The target was a DUF3846 domain-containing protein from Arcicella.

Target sequence: MAKKIKALFIDVVKQTVTPIEIKNKFSEYYPLLECQIIEPIYLENSDVIYIDEEGLLCEQEGYFRLKGYPQVYAGHGLVIGTELNKQNEKDDGNCLSTLQDILNLIIFLRPNEVSGDDIEPFFEFIPYN

Starting minibinder sequence: MTRAELTELNERIAREVWAKLRAGEITPREAQEELDAAAREIYRREGVGIRFKLRLMGPGAHQ

This is the structural model for those sequences.
Amino acid sequence: MAKKIKALFIDVVKQTVTPIEIKNKFSEYYPLLECQIIEPIYLENSDVIYIDEEGLLCEQEGYFRLKGYPQVYAGHGLVIGTELNKQNEKDDGNCLSTLQDILNLIIFLRPNEVSGDDIEPFFEFIPYN
Amino acid sequence: MTRAELTELNERIAREVWAKLRAGEITPREAQEELDAAAREIYRREGVGIRFKLRLMGPGAHQ
């Protein structure tokens, strides 16, 4: 059964980070991120930032990057924690990051501060078994 | 195919799609569609899972 967790919402239009309470299920995340498929950005403290997996496939009103990292992300972000459930499986939980941690980490970018010429493909191997 | 040979193939596919993107010949969505098709073909031929993605690099990434 889904439960309410503490999260941080990264709003690239307003260029704000705000604490929120949200049920820990993907159907609650999609409307907030304005997308239909999400992907995680893994942080060193075991938190994740969920973003629109297809954000680069369309024009966006805002972007953000993480201080010290070269990659730029398109659209909003949602900072969520990681916990283990009763079956010892990873699940979404209260974020460990504070509001100030994320404010210190995030650099907001406007559309005129990024270039489509800097979009590049990459690949990774994935397990199917 | 060896892992090294697959890596070289995947790098070549990525470079070819990247050239089309930079030339304006395809959109990011069209590029992703080409990359998805390439990944499906590699899985069909080799049984190896590949995920091609697009990323946007910031100004400091190209020194």

All structures and binding outcomes described here were predicted by computation, and none came from an assay.

The first design mutated leucine 35 to valine, which was read as a probable large loss in affinity. In the binder's second helix, Leu35 had rested against target Pro121. The shorter, branched valine may have filled that space poorly or weakened the helix, but no reliable complex was obtained to show which. The starting binder remained the template.

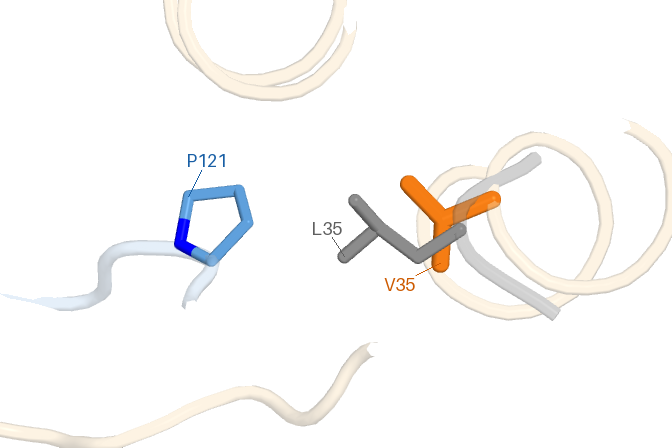
Leucine 35 to valine is shown beside target Pro121, with the old side chain gray, the new one orange and the target blue. Throughout, dashed lines are the polar contacts of just the one model drawn; the text goes by what most predictions agree on, which may be fewer bonds.

Relative to the template, mutating lysine 53 to glutamine made the predicted interaction much weaker. Lys53, on the binder's strand, had formed a salt bridge with target Glu39 and had both packed against Phe122 and hydrogen-bonded to its backbone. Gln53 kept no consistent contact with the target, suggesting that the charge and reach of lysine helped anchor the strand.

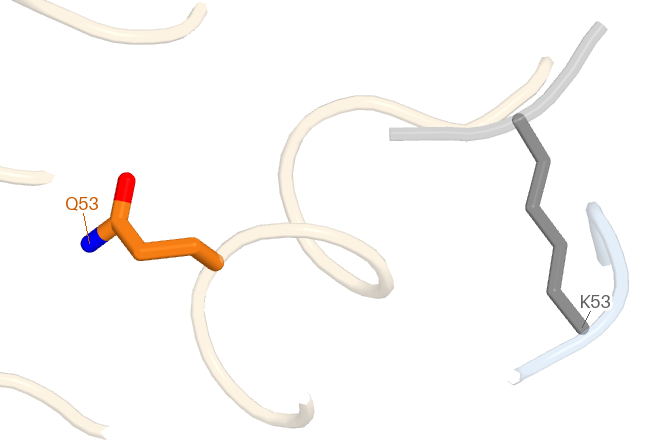
Lysine 53 to glutamine is shown with the old binder superposed on the new pose and no target residue near enough to draw.

Introducing proline 28 to leucine, isoleucine 50 to methionine and arginine 55 to aspartate sharply lowered predicted affinity. Pro28 had touched target Leu57, Ile50 had lain against Phe123 and Phe125, and Arg55 had formed a salt bridge with Glu120. Aspartate could have repelled that glutamate, but the complex could not be modelled with confidence and the mutations could not be judged separately.

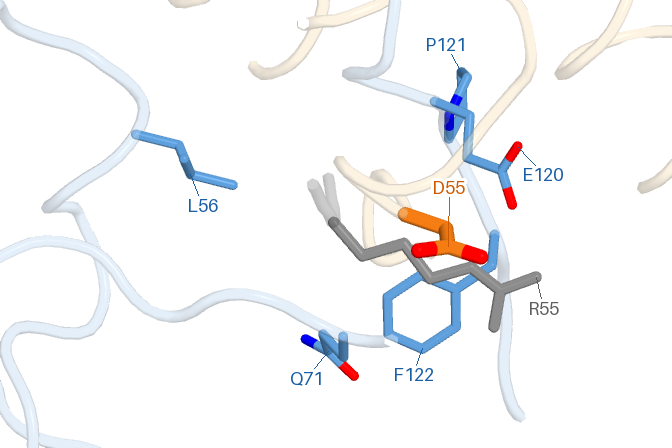
Arginine 55 to aspartate is shown on the template's pose, near target Gln71, Glu120 and Phe122.

In silico, combining arginine 3 to serine, isoleucine 50 to lysine and arginine 55 to lysine greatly reduced affinity. No dependable pose emerged. Lysine preserved the charge at position 55, but at position 50 it put a charge where a hydrophobic side chain had met the target's aromatic rings. Serine also removed most of the side chain that had covered target Phe125 from position 3. Any of these could have contributed.

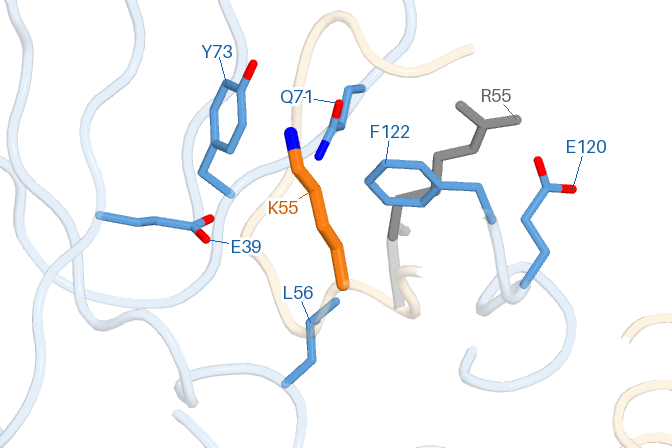
Arginine 55 to lysine is shown on the template's pose, near target Gln71, Glu120 and Phe122.

Mutating arginine 55 to tyrosine alone gave a probable loss in affinity. Tyr55 retained the packing against target Gln71 and Phe122 and the backbone hydrogen bond to Glu120, but it could not form the salt bridge. Binder Lys53 also stopped packing on Phe122, while Ala14 gained contact with Pro121. The ring apparently replaced much of arginine's packing without compensating for its charge.

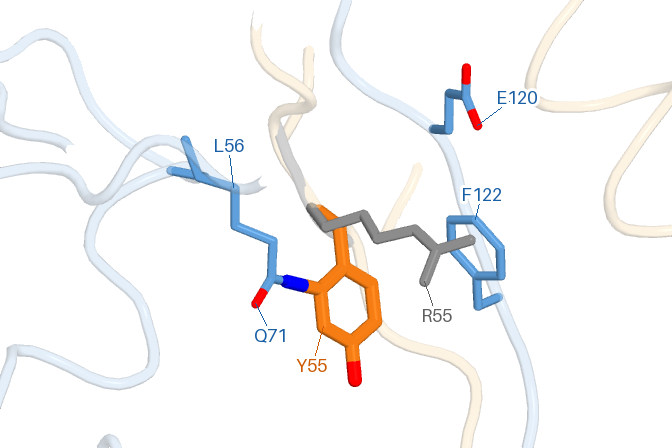
Arginine 55 to tyrosine is shown with target Leu56, Gln71, Glu120 and Phe122.

Compared with the template, the design carrying tryptophan 18 to arginine had a stronger predicted interaction. In the first helix, Trp18 had packed on target Glu120 and Pro121 and hydrogen-bonded to the backbone of Ile119. Arg18 kept the packing and gave up the hydrogen bond, and binder Ala14 came into contact with Pro121. A positive charge plausibly suited this acidic stretch of the target, although Arg18 made no salt bridge in this model. This design became the template.

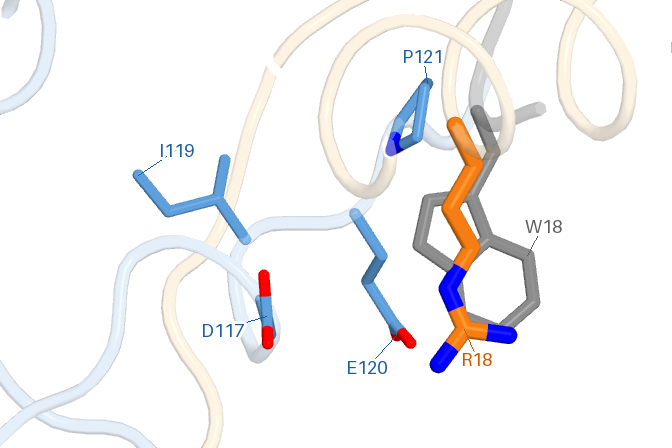
Tryptophan 18 to arginine is shown with target Asp117, Ile119, Glu120 and Pro121.

Introducing glycine 49 to alanine, lysine 53 to histidine and leucine 56 to lysine lowered predicted affinity substantially. Several contacts were added: Ala49 packed on target Ile126 and Tyr128, His53 hydrogen-bonded to Glu124, and Arg18 paired with Asp118 and Glu120. However, the salt bridge to Glu39 disappeared, and binder Ile50 left Phe123. Lys56 also carried a charge into the largely hydrophobic pocket formed by the target's Leu56, Tyr63, Val72, Val114 and Ile119. These costs may have outweighed the gains, though none was isolated.

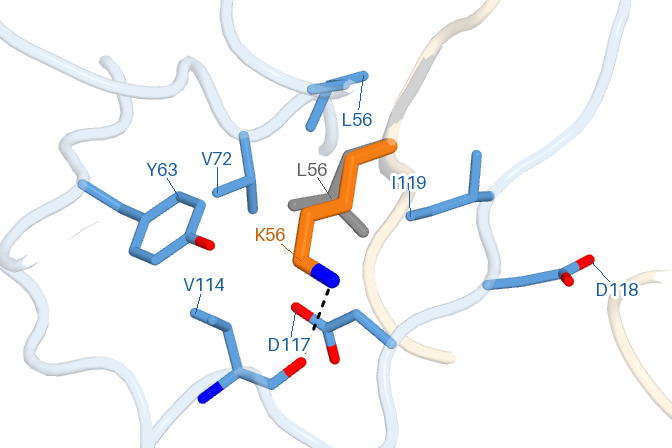
Leucine 56 to lysine is shown among target Leu56, Tyr63, Val72, Val114 and Ile119.

In the computation, glycine 58 to proline reduced affinity. Gly58, in the loop after the binder's strand, had made a backbone hydrogen bond with target Pro70. Proline, which has no amide hydrogen and restricts the backbone, lost this bond and touched target Arg65 instead, apparently a poor exchange.

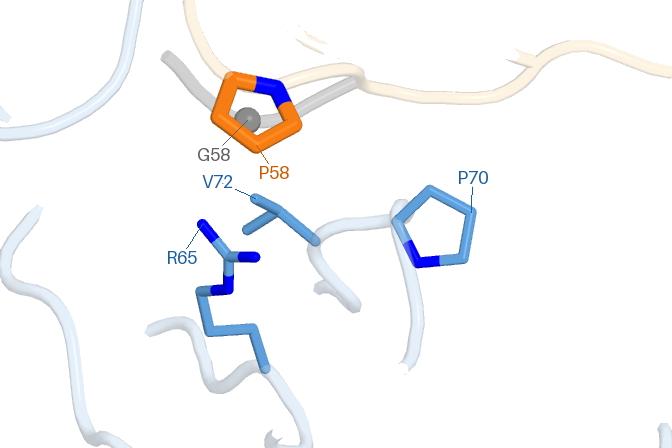
Glycine 58 to proline is shown with target Arg65, Pro70 and Val72.

The combination of asparagine 10 to alanine, glutamate 11 to leucine and leucine 56 to methionine yielded a probable gain in affinity. Ala10 and Leu11 contacted target Phe123 as their polar predecessors had, and Met56 kept the same pocket contacts and the backbone hydrogen bond to Val72. Binder Arg18 now formed a salt bridge with Glu120. A less polar surface against Phe123, a more flexible fit in the pocket or the new charge pair could each have helped. All three mutations were carried into the new template.

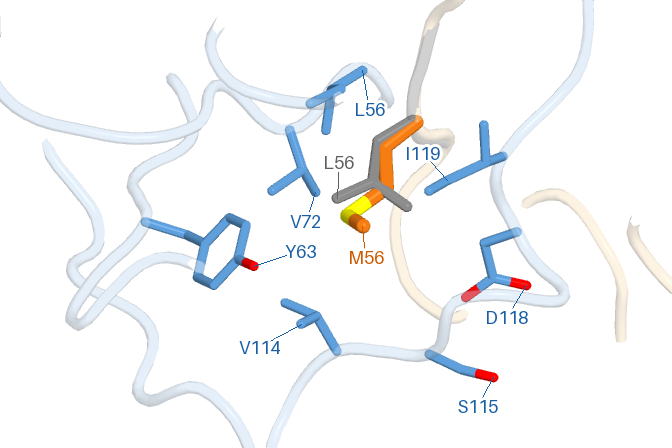
Leucine 56 to methionine is shown among target Leu56, Tyr63, Val72, Val114 and Ile119.

Relative to this template, methionine 56 to tryptophan made the modelled interaction far weaker. Trp56 kept the backbone bond to target Val72 and added a hydrogen bond to the backbone of Ser115, but it no longer touched Tyr63. The rigid indole was probably too bulky to sit in the pocket as methionine had.

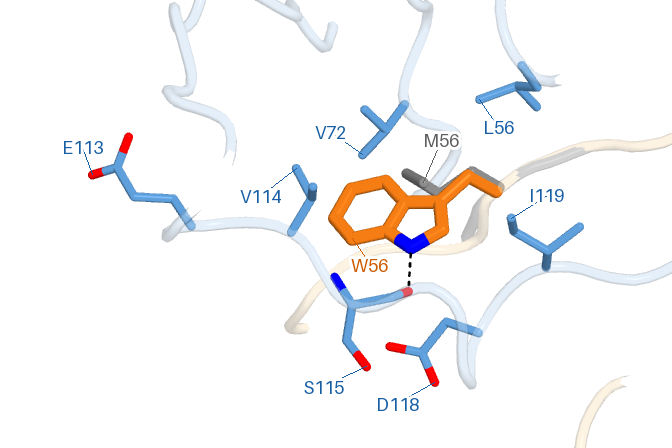
Methionine 56 to tryptophan is shown among target Val72, Val114, Ser115 and Ile119.

Introducing phenylalanine 52 to leucine into the binder's strand greatly lowered predicted affinity. Leu52 still touched target Phe123, but other contacts were lost: Ile50 with Phe123, Pro28 with Leu57, and the salt bridge from Arg18 to Glu120. Binder Arg22 gained contact with Asp117. These scattered changes suggested that the phenylalanine ring helped position the helices and strand against the target.

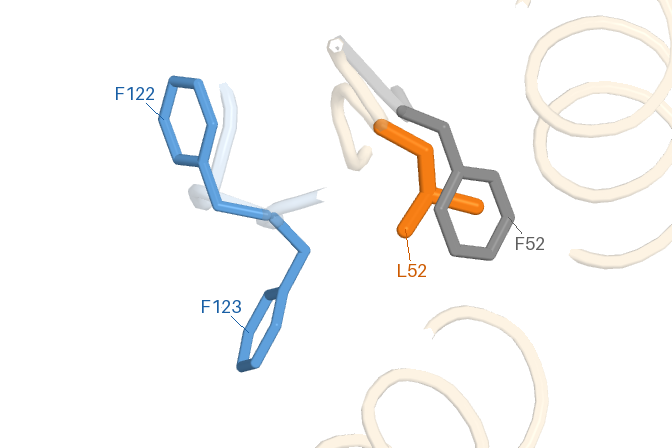
Phenylalanine 52 to leucine is shown with target Phe122 and Phe123.

In silico, alanine 10 to threonine, arginine 29 to glutamine and arginine 51 to methionine together caused a large drop in affinity. In the template, Ala10 had contacted target Phe123 and Arg29 had contacted Leu57, while Arg51 had packed on Ile126, paired with the backbone of Glu124 and formed a salt bridge with Glu53. The mutations removed two positive charges facing an acidic target, but without a credible pose the cause remained uncertain.

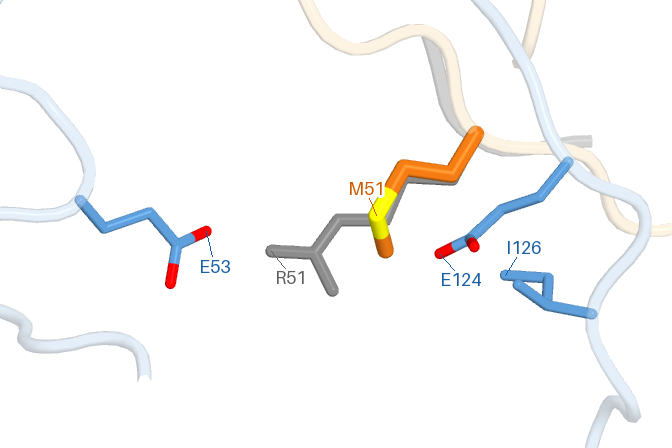
Arginine 51 to methionine is shown on the template's pose, near target Glu53, Glu124 and Ile126.

Mutating isoleucine 50 to phenylalanine was read as a likely loss in affinity. Both side chains packed on target Phe123 and Phe125, so the contacts did not explain the difference. The compact, branched isoleucine may simply have fitted better at the start of the strand.

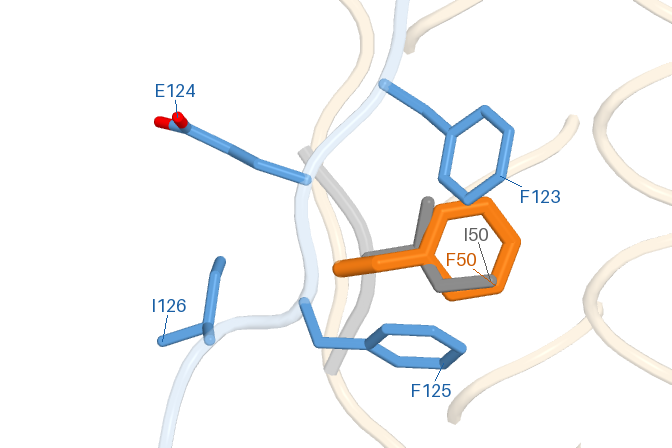
Isoleucine 50 to phenylalanine is shown with target Phe123, Glu124, Phe125 and Ile126.

Against the template, methionine 56 to valine left the predicted interaction much weaker. Val56 kept the backbone bond to target Val72 but no longer reached Tyr63 or Val114, and binder Met57 lost its contact with Glu120. Valine appeared too short for the pocket. Like tryptophan, it missed Tyr63, which both leucine and methionine had reached.

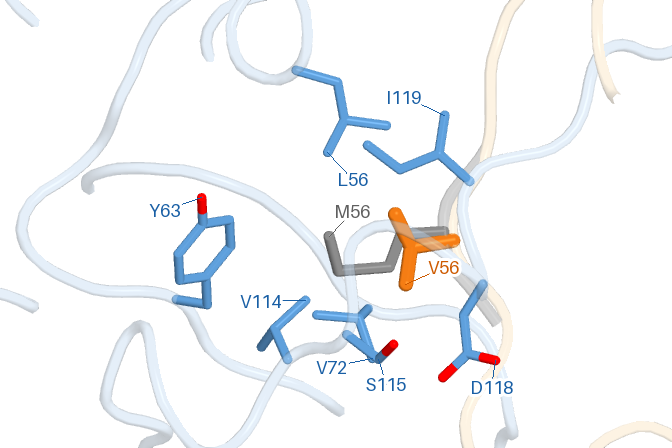
Methionine 56 to valine is shown among target Leu56, Tyr63, Val72, Val114 and Ile119.

Introducing isoleucine 50 to tryptophan lowered computed affinity severely. Trp50 touched target Glu124 in addition to Phe123 and Phe125. The loss was greater than with phenylalanine, consistent with a site that tolerated increasing bulk poorly despite the added contact.

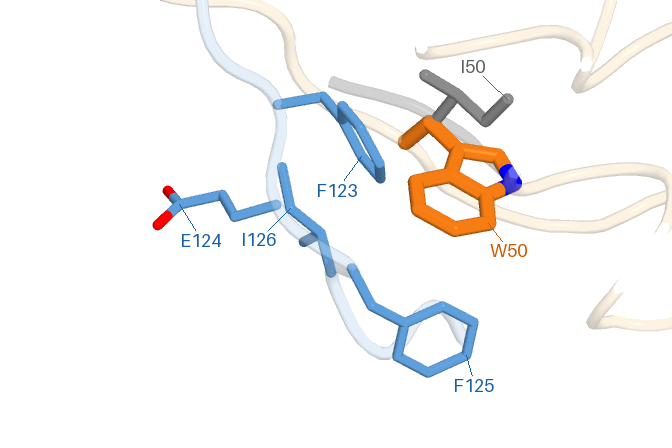
Isoleucine 50 to tryptophan is shown with target Phe123, Glu124, Phe125 and Ile126.

In silico, leucine 11 to histidine left affinity essentially unchanged. His11 packed on target Phe123 as leucine had, suggesting that this helical position did not require an aliphatic side chain. The template retained Leu11.

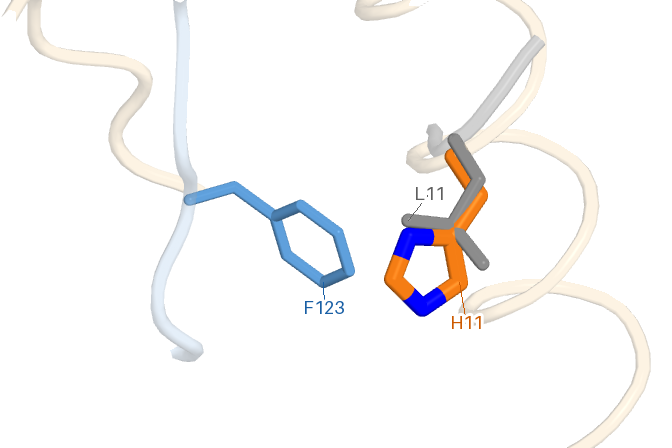
Leucine 11 to histidine is shown beside target Phe123.

The best design carried asparagine 10 to alanine, glutamate 11 to leucine, tryptophan 18 to arginine and leucine 56 to methionine. It was predicted to bind far better than the starting binder, and its interface was modelled with confidence.

Final sequence: MTRAELTELALRIAREVRAKLRAGEITPREAQEELDAAAREIYRREGVGIRFKLRMMGPGAHQ

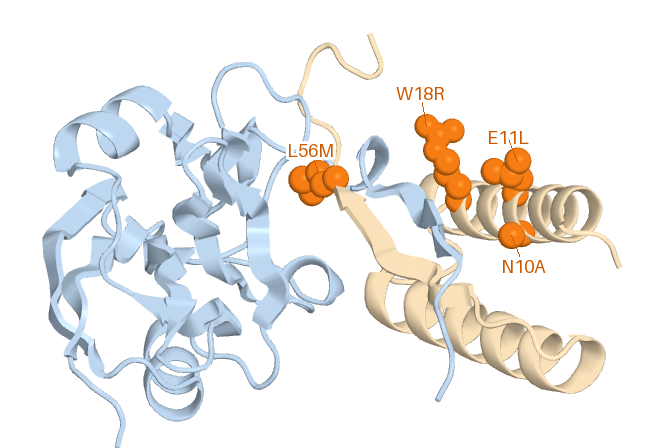
The final complex is shown with the target pale blue, the binder pale orange and the side chains that differ from the start as orange spheres.

Overall, the predictions favored a binder whose strand and flanking loops paired through the backbone with the target segment from Asp118 to Ile126, with Gly58 bonding to target Pro70. They favored hydrophobic side chains of closely matched size: Leu35 against target Pro121, Ile50 against Phe123 and Phe125, Phe52 against Phe123, and methionine or leucine at position 56 in the pocket lined by Tyr63, Val72 and Val114. Positive charge was preferred at Lys53, opposite target Glu39, and at Arg18 and Arg55, opposite Glu120. The value of Arg51 near target Glu53 was plausible but was not isolated, and position 11 accepted leucine or histidine. The predictions argued against smaller side chains at positions 35, 52 and 56, aromatic bulk at 50 and 56, neutral replacements at 53 and 55, and proline at 58. Lysine at the hydrophobic positions 50 and 56 also appeared unfavorable, although it was tried only alongside other mutations.